# Antibody loops on a helical surface of a DUF3077 protein

The binder covers a mostly helical surface of the DUF3077 domain-containing protein from Methylobacterium, where aromatic and methionine side chains lie among acidic ones. Every structure and binding outcome described here is a computational prediction, not a measurement.

Target sequence: MNAPLRNTNHIAHGSPEMLRECAAECLNMVSFYTGMAVDYAAATDDVGLNYATRQAVAAMRQAVSILAMLRAMKENGSQNREEVQS

Starting antibody Fv: VH: QVQLQQSGPRLVRPSQTLSLTCAISGDSVSNTRAAWSWIRQSPSRGLEWLGRTKYKLSWRNDYAVSVKSRITVNPDTSRNQFTLQLNSVTPEDTALYYCARSVRLGEIFPLNLLDYWGQGTLVTVSS VL: QSALTQPASVSGSPGQSITISCTGTSSNIVNMDFVNWYQQHPDKAPKVLLYEVSKRPSGVSSRFSGSKSGNTASLTISGLQAEDQADYHCSSVDMSRRIVFGGGTKLTVL

Predicted complex (target, then binder):
């Protein structure tokens, strides 16, 4: 179930799981638009090629931003996070 | 004006190959800004896109997952047409079959708009 | 099952507005930015009504409008007329840009 964070919206950056899901969604959009761009290039359609390339770049930039958030969360979590020894 | 004229048999026996032809006028099957699709319609499934052929530096085909093991769509540039072959048919393949042109309208969306459709061919698969 | 879900039927009276929904399973499966709508009268091939969610090709009445919120696209028909009685199909593309259709909606004008 891909529910949002509970009523802890003050940590609305989410969990590592939510950040991974968001990054994956952005990367699926990169794949979608790069495929579109290749098709436009093959069709000698420079307008479509430029459009699809720009959309892919925008999606990739968002994915990188989300991955930076994930990295920051893991750095802070590694200082505080200890699994209880079972 | 683009027109698509379908032809082919209307009765096919189970396990045989269903073959349909779509003749194009007013456009070229090798038009790199278009793709050429087959769609079928039945009461139980509604509209179902089956596959397409398109020319992007070379001929490329995309097929629906549900039929990809049995389907072939072939262009014929000399006759300006494209064909559907669906192997190993069963009564579940009984449907109204359409050919259609996929085109973009405007500058920014994928080749997913089916703007011209053939007249439809009702194909019955039965003994 | 389809990646796009439509209600099986909708009804309305002449002069009213009605809306037909088309809901994608998730943004990881279908891209709702490229929704097209087709109108199909009995014994006819479908014809383009709207493309790219809300754009109207030349010759389609301004009574037909489209919108999207989240993963749900909507077709709205204002000033309903008897000739609007038809089947309505939404379509879009999956993440490999294959065409997918909704199940279709039968509109009855009362």
């Amino acid at each position: 179930m891909n529910a949002p964070l509970r009523n802890t919206n003050h940590i609305a950056h989410g969990s590592p799981e939510m950040l991974r899901e968001c990054a994956a969604e952005c990367l699926n959009m990169v794949s979608f638009y790069t495929g579109m761009a290749v098709d436009y290039a093959a069709a000698t359609d420079d307008v479509g090629l430029n459009y699809a390339t720009r959309q892919a770049v925008a999606a990739m930039r968002q994915a990188v931003s989300i991955l930076a958030m994930l990295r920051a969360m893991k750095e802070n979590g590694s200082q505080n996070r200890e699994e209880v020894q079972s | 004006q683009v027109q698509l004229q379908q032809s082919g048999p209307r009765l096919v026996r189970p396990s045989q190959t269903l073959s349909l032809t779509c003749a194009i006028s007013g456009d070229s099957v090798s038009n790199t800004r278009a793709a050429w699709s087959w769609i079928r319609q039945s009461p139980s499934r509604g509209l179902e896109w089956l596959g397409r052929t398109k020319y992007k530096l070379s001929w490329r085909n995309d097929y629906a997952v549900s039929v990809k093991s049995r389907i072939t769509v072939n262009p014929d540039t000399s006759r300006n047409q494209f064909t559907l072959q669906l192997n190993s048919v069963t009564p579940e393949d009984t449907a109204l079959y359409y050919c259609a042109r996929s085109v973009r309208l405007g500058e920014i969306f994928p080749l997913n708009l089916l703007d011209y459709w053939g007249q439809g061919t009702l194909v019955t698969v039965s003994s | 099952q389809s990646a796009l879900t439509q209600p099986a039927s909708v009804s309305g009276s002449p002069g009213q507005s009605i809306t037909i929904s088309c809901t994608g399973t998730s943004s990881n499966i279908v891209n709702m930015d490229f929704v097209n709508w087709y109108q199909q009268h009995p014994d006819k091939a479908p014809k383009v009504l709207l493309y790219e969610v809300s754009k109207r090709p030349s010759g389609v009445s301004s009574r037909f409008s489209g919108s999207k919120s989240g993963n749900t696209a909507s077709l709205t028909i204002s000033g309903l007329q008897a000739e609007d009685q038809a089947d309505y199909h939404c379509s879009s593309v999956d993440m490999s840009r294959r065409i997918v259709f909704g199940g279709g909606t039968k509109l009855t004008v009362l």

The covered surface runs along a target helix from Glu25 to Ala43, turns through Thr44 and Asp45, and continues into a helix bearing Val47 and Tyr51. HC and LC mark the binder's heavy and light chains, each numbered sequentially. Every mutant is made from the baseline, the best design so far, and compared with it. The starting design cannot be placed reliably on the target, so its residues have no assignable contacts.

## The LC loops and HC CDR1

The first mutant has valine in place of LC Phe34, an aromatic residue in CDR1. It scores below the baseline. Its placement is also uncertain, so the cost of losing the ring cannot be traced to a contact.

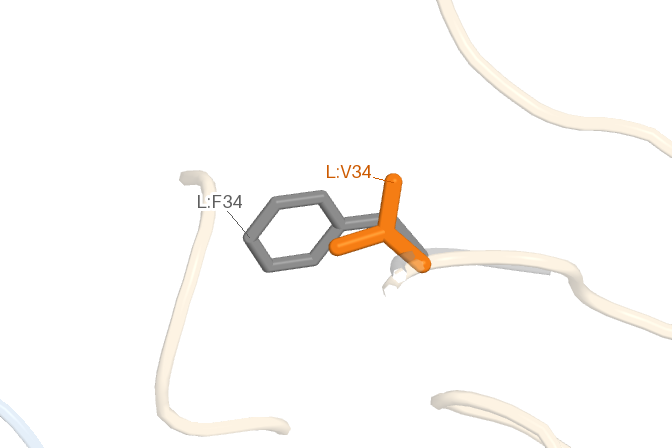
Valine in place of LC Phe34, with the old binder overlaid on the new pose, the old side chain gray and the new orange; target residues, otherwise blue, are too distant to appear. These views use one predicted model apiece and draw its polar contacts as dashes; only those that persist from model to model count as bonds in the text.

The next combines lysine in place of LC Asn28 in CDR1 with phenylalanine in place of LC Met95 in CDR3. The predicted effect is negative. No dependable pose emerges, and either the added charge or the rigid ring could be responsible.

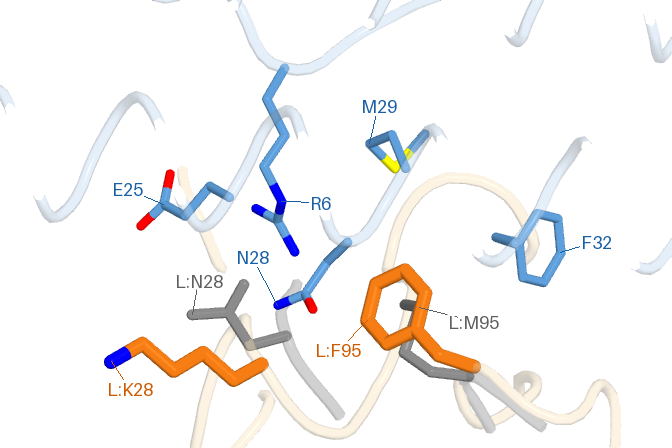
Lysine in place of LC Asn28 and phenylalanine in place of LC Met95, with target Arg6, Glu25, Asn28, Met29 and Phe32.

Tryptophan in place of HC Thr32 in CDR1 comes with lysine in place of LC Arg97 in CDR3. The pair is predicted to be harmful. One replacement adds bulk and the other reshapes a positive group, but their effects cannot be separated.

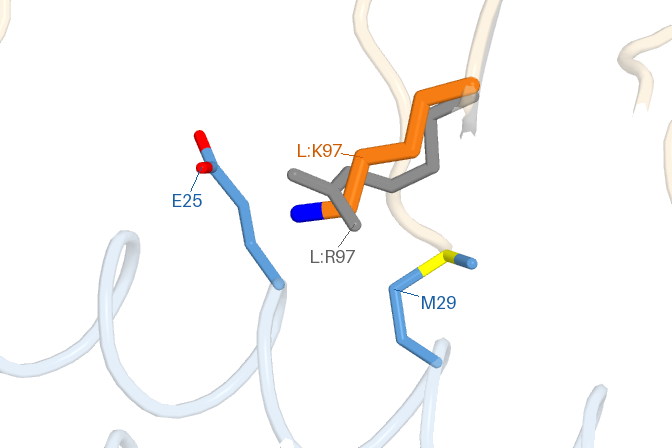
Lysine in place of LC Arg97, the old binder overlaid on the new pose, with target Glu25 and Met29.

Tyrosine in place of LC Phe34 adds a hydroxyl, while tryptophan in place of LC Arg97 trades a charge for a large ring. This mutant is predicted to bind more weakly, with no reliable contacts to show why.

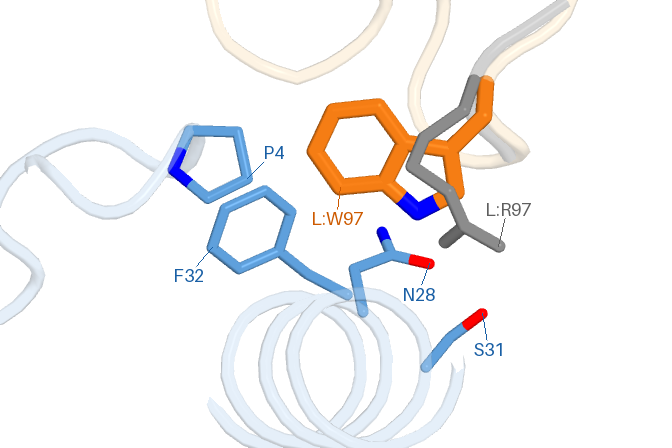
Tryptophan in place of LC Arg97, the old binder overlaid on the new pose, with target Pro4, Asn28, Ser31 and Phe32.

Leucine in place of LC Phe34 keeps a sizeable nonpolar side chain. The replacement is predicted to be damaging. The pose remains unresolved, though the result suggests that hydrophobicity alone is not enough here.

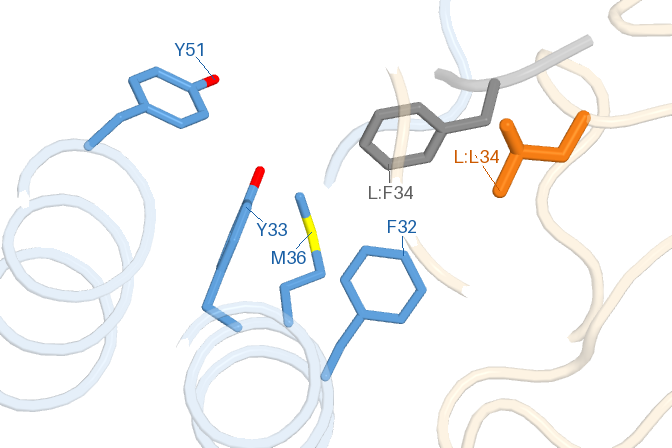
Leucine in place of LC Phe34, with target Phe32, Tyr33, Met36 and Tyr51.

Tyrosine in place of LC Asp94 exchanges a short acid in CDR3 for an aromatic ring. The mutant scores below the baseline, and its uncertain placement offers no explanation.

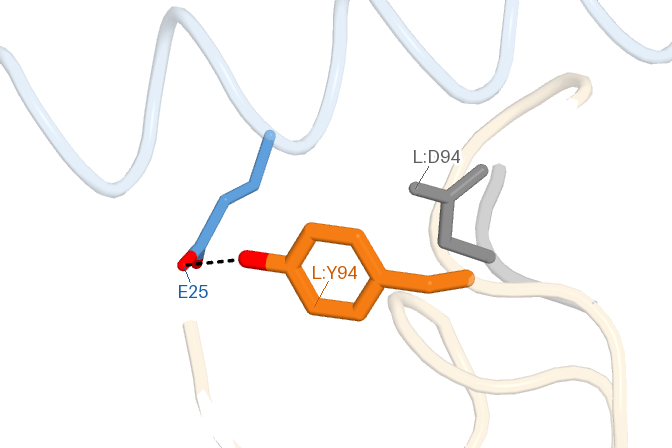
Tyrosine in place of LC Asp94, the old binder overlaid on the new pose, with target Glu25.

Isoleucine in place of LC Phe34 puts a branch next to the backbone. Weaker binding is predicted, again without a settled pose. As with valine and leucine, an aliphatic side chain seems a poor substitute for the flat ring.

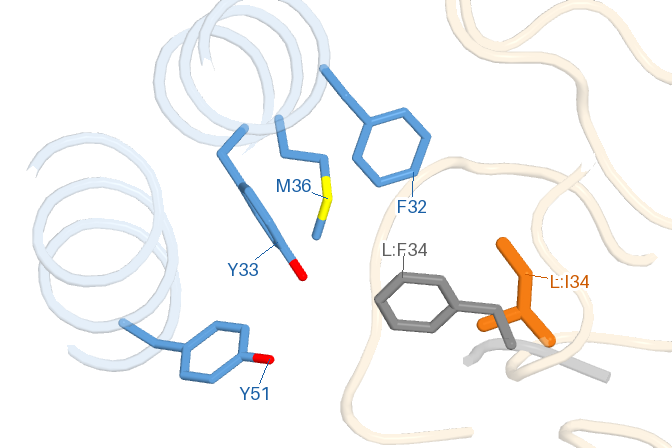
Isoleucine in place of LC Phe34, with target Phe32, Tyr33, Met36 and Tyr51.

Threonine in place of LC Asp94 removes the charge while staying small and polar. It is predicted to be harmless, scoring about level with the baseline, and is not carried forward. Contacts remain unknown, but the contrast with tyrosine suggests that size matters more than charge here.

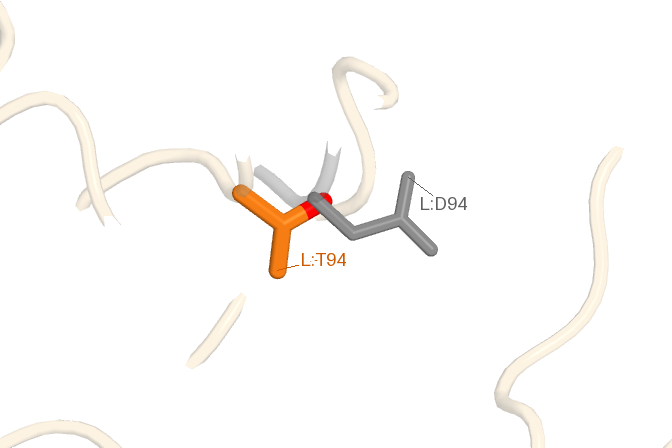
Threonine in place of LC Asp94, with no target residue near enough to draw.

Histidine in place of HC Arg33 in CDR1 is paired with phenylalanine in place of LC Arg97. Together they are predicted to be harmful. Lost positive charge might matter against an acidic surface, although there is no trustworthy pose to support that reading.

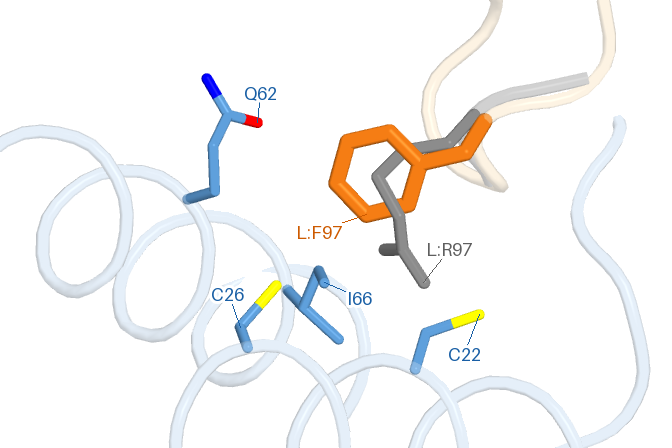
Phenylalanine in place of LC Arg97, the old binder overlaid on the new pose, with target Cys22, Cys26, Gln62 and Ile66.

Within CDR1, glutamine in place of LC Asn28 lengthens an amide, and leucine in place of LC Asp33 makes an acidic position nonpolar. The predicted effect is negative. The complex stays poorly defined, and neither replacement can be singled out.

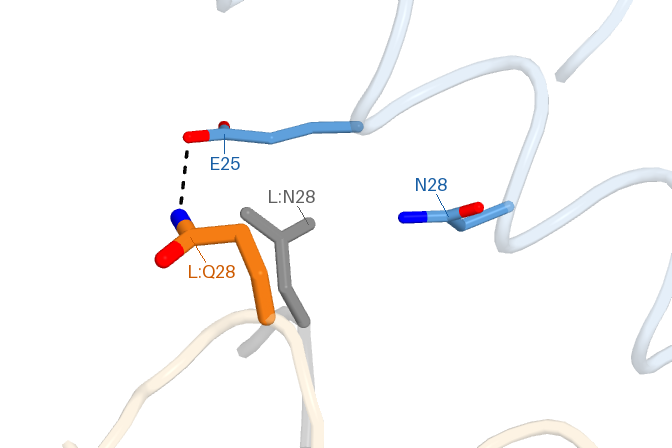
Glutamine in place of LC Asn28, with target Glu25 and Asn28.

## HC CDR3 and the neighbouring LC loops

Valine in place of HC Ile108 trims a carbon from a branched side chain in CDR3. It is predicted to be tolerated, with essentially no change, and the baseline keeps isoleucine. The pose is still uncertain, and the extra carbon appears to matter little in this background.

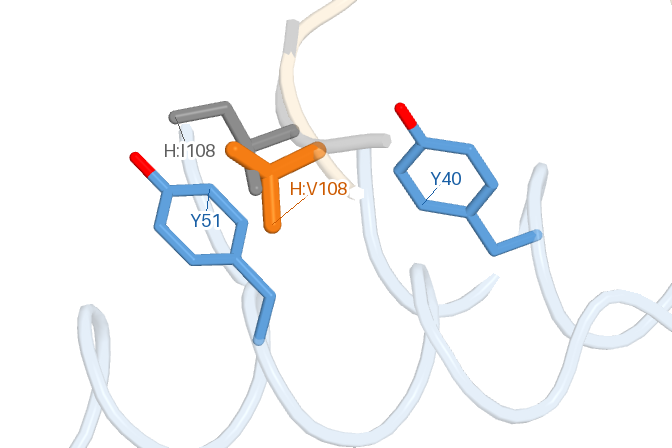
Valine in place of HC Ile108, with target Tyr40 and Tyr51.

Histidine in place of LC Asn28 accompanies glutamine in place of LC Arg97. The mutant scores below the baseline and yields no dependable contacts. Neither position has been changed alone, so the cause stays open.

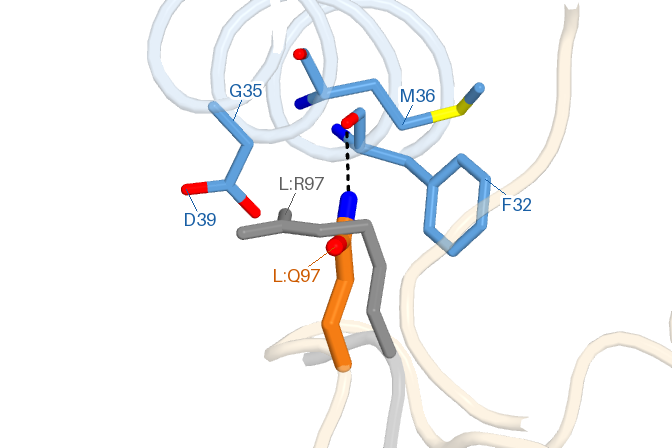
Glutamine in place of LC Arg97, with target Phe32, Gly35, Met36 and Asp39.

Tryptophan in place of LC Phe34 enlarges the aromatic side chain. This is predicted to be damaging, and the placement remains unclear. Since smaller aliphatic residues also lose ground, the position may need the particular size and shape of phenylalanine.

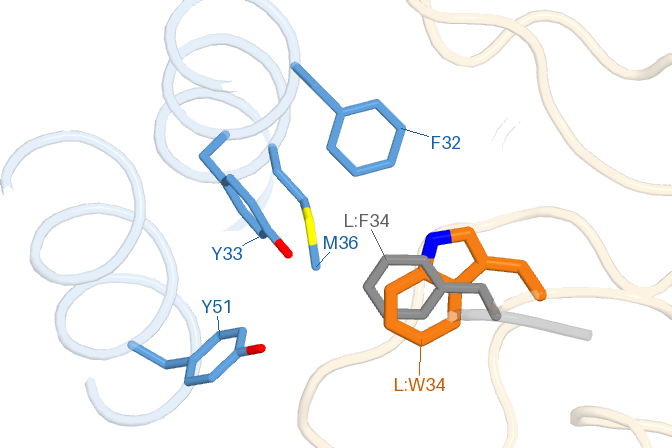
Tryptophan in place of LC Phe34, with target Phe32, Tyr33, Met36 and Tyr51.

Serine in place of HC Pro110 in CDR3 comes with glycine in place of LC Val30 in CDR1. The mutant scores far above the starting design and becomes the baseline, carrying both replacements forward. The binder now has a credible pose, in which HC Ser110 grazes target Tyr40 and LC Gly30 brushes target Arg6 and Asn7.

Such light contacts hardly explain so large a gain. Removing proline frees the backbone and restores an amide hydrogen, while glycine removes bulk and permits tighter turns, so one or both loops may settle more easily against the target. Neither replacement can be credited alone.

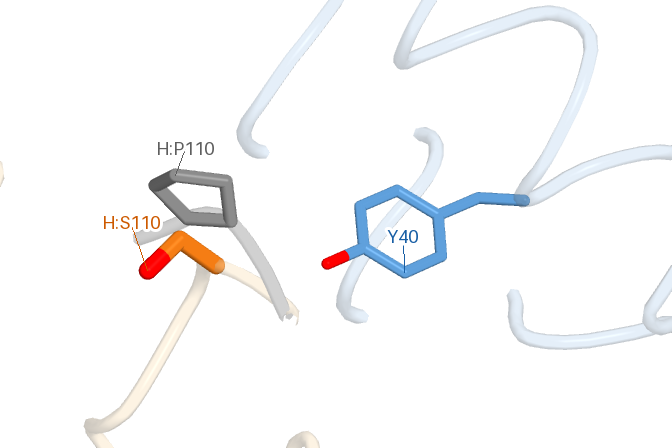
Serine in place of HC Pro110, the old binder overlaid on the new pose, with target Tyr40.

The next mutant has valine in place of LC Ser26 and methionine in place of LC Asp33, both in CDR1. The serine just reaches target Glu25, and the aspartate has no consistent target partner. The pair is predicted to be very harmful, and the defined pose is lost. Direct contacts explain little, so one or both polar residues may instead support the loop's shape or its exposure to water.

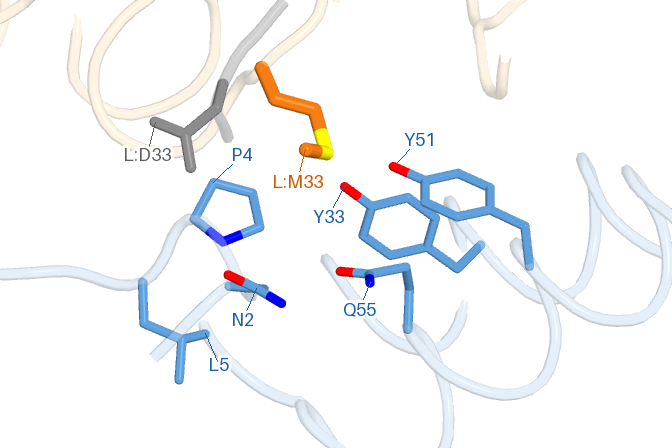
Methionine in place of LC Asp33, with target Asn2, Pro4, Leu5, Tyr33, Tyr51 and Gln55.

## The HC loops around the target's turn

Lysine in place of HC Arg104 alters a CDR3 residue that rests against target Tyr40, Asp45 and Val47 and forms a salt bridge with that aspartate. The mutant is predicted to bind much more weakly and can no longer be placed reliably. Positive charge alone appears insufficient, perhaps because arginine's longer reach and flat guanidinium group allow packing and ion pairing at once.

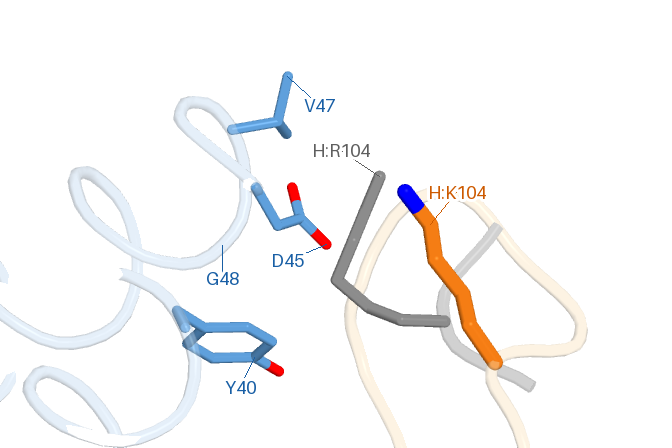
Lysine in place of HC Arg104, with target Tyr40, Asp45, Val47 and Gly48.

Arginine in place of HC Lys54 is combined with asparagine in place of HC Arg104. In the baseline, the CDR2 lysine pairs with target Asp39, while HC Arg104 holds target Asp45 and its neighbours. The predicted effect is strongly negative, with no clear pose remaining. A short, neutral asparagine probably cannot do the work of HC Arg104, though the CDR2 replacement may also contribute.

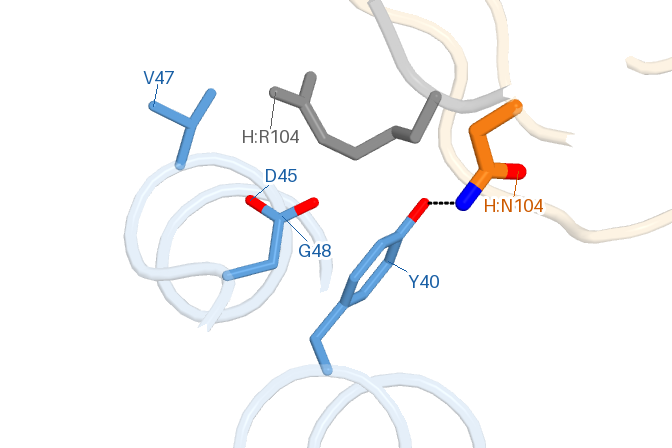
Asparagine in place of HC Arg104, with target Tyr40, Asp45, Val47 and Gly48.

Methionine in place of HC Phe109 changes a CDR3 residue that lies against target Val47 and Tyr51 and makes a backbone hydrogen bond to target Tyr40. The replacement is predicted to be advantageous and joins the baseline. HC Met109 keeps the hydrogen bond and the contact with target Tyr51 but gives up target Val47. Elsewhere, HC Leu111 gains packing against target Tyr40, and HC Lys56 loses its contact with target Ala42. The flexible methionine may let the loop seat better around the target's tyrosines.

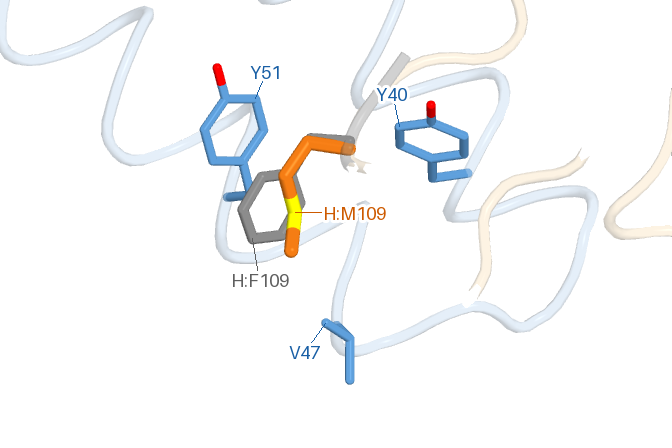
Methionine in place of HC Phe109, with target Tyr40, Val47 and Tyr51.

## The whole interface

The best design overall has methionine in place of HC Phe109, serine in place of HC Pro110 and glycine in place of LC Val30. It scores far above the start, and its interface is modelled with moderate confidence.

Final sequence: VH: QVQLQQSGPRLVRPSQTLSLTCAISGDSVSNTRAAWSWIRQSPSRGLEWLGRTKYKLSWRNDYAVSVKSRITVNPDTSRNQFTLQLNSVTPEDTALYYCARSVRLGEIMSLNLLDYWGQGTLVTVSS VL: QSALTQPASVSGSPGQSITISCTGTSSNIGNMDFVNWYQQHPDKAPKVLLYEVSKRPSGVSSRFSGSKSGNTASLTISGLQAEDQADYHCSSVDMSRRIVFGGGTKLTVL

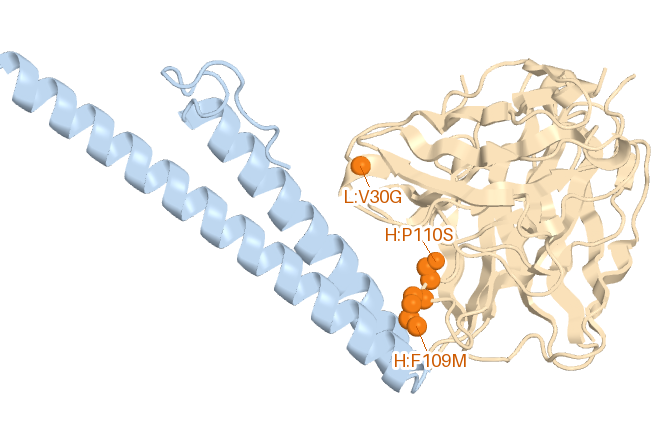
The final complex, with the target pale blue, the binder pale orange and the side chains that differ from the start as orange spheres.

The predictions favor a binder that meets the target's aspartates with positive side chains. HC Arg104 pairs with target Asp45, and even lysine is a poor substitute. HC Lys54, HC Arg60 and LC Arg97 form salt bridges with target Asp39. LC Arg97 also lies along target Gly35 and Met36 and hydrogen-bonds to the backbone of target Phe32. Every mutant that replaces it scores lower, though each carries another replacement too.

The target's nonpolar patches are best met by hydrophobic side chains of suitable shape. LC Phe34 sits among target Phe32, Tyr33, Met36 and Tyr51, while LC Met32, Val93 and Met95 together cover target Met29 and Phe32. Phenylalanine outscores every alternative tried at LC position 34, although those comparisons come from designs without a reliable pose. In HC CDR3, the predictions favor flexible Met109 against target Tyr51 and Leu111 against target Tyr40.

Around these contacts, the predictions favor small residues at HC position 110 and LC position 30, taken as a pair. They argue against replacing HC Arg104, shrinking or enlarging LC Phe34, putting a bulky ring at LC position 94, or making LC Ser26 and Asp33 hydrophobic together.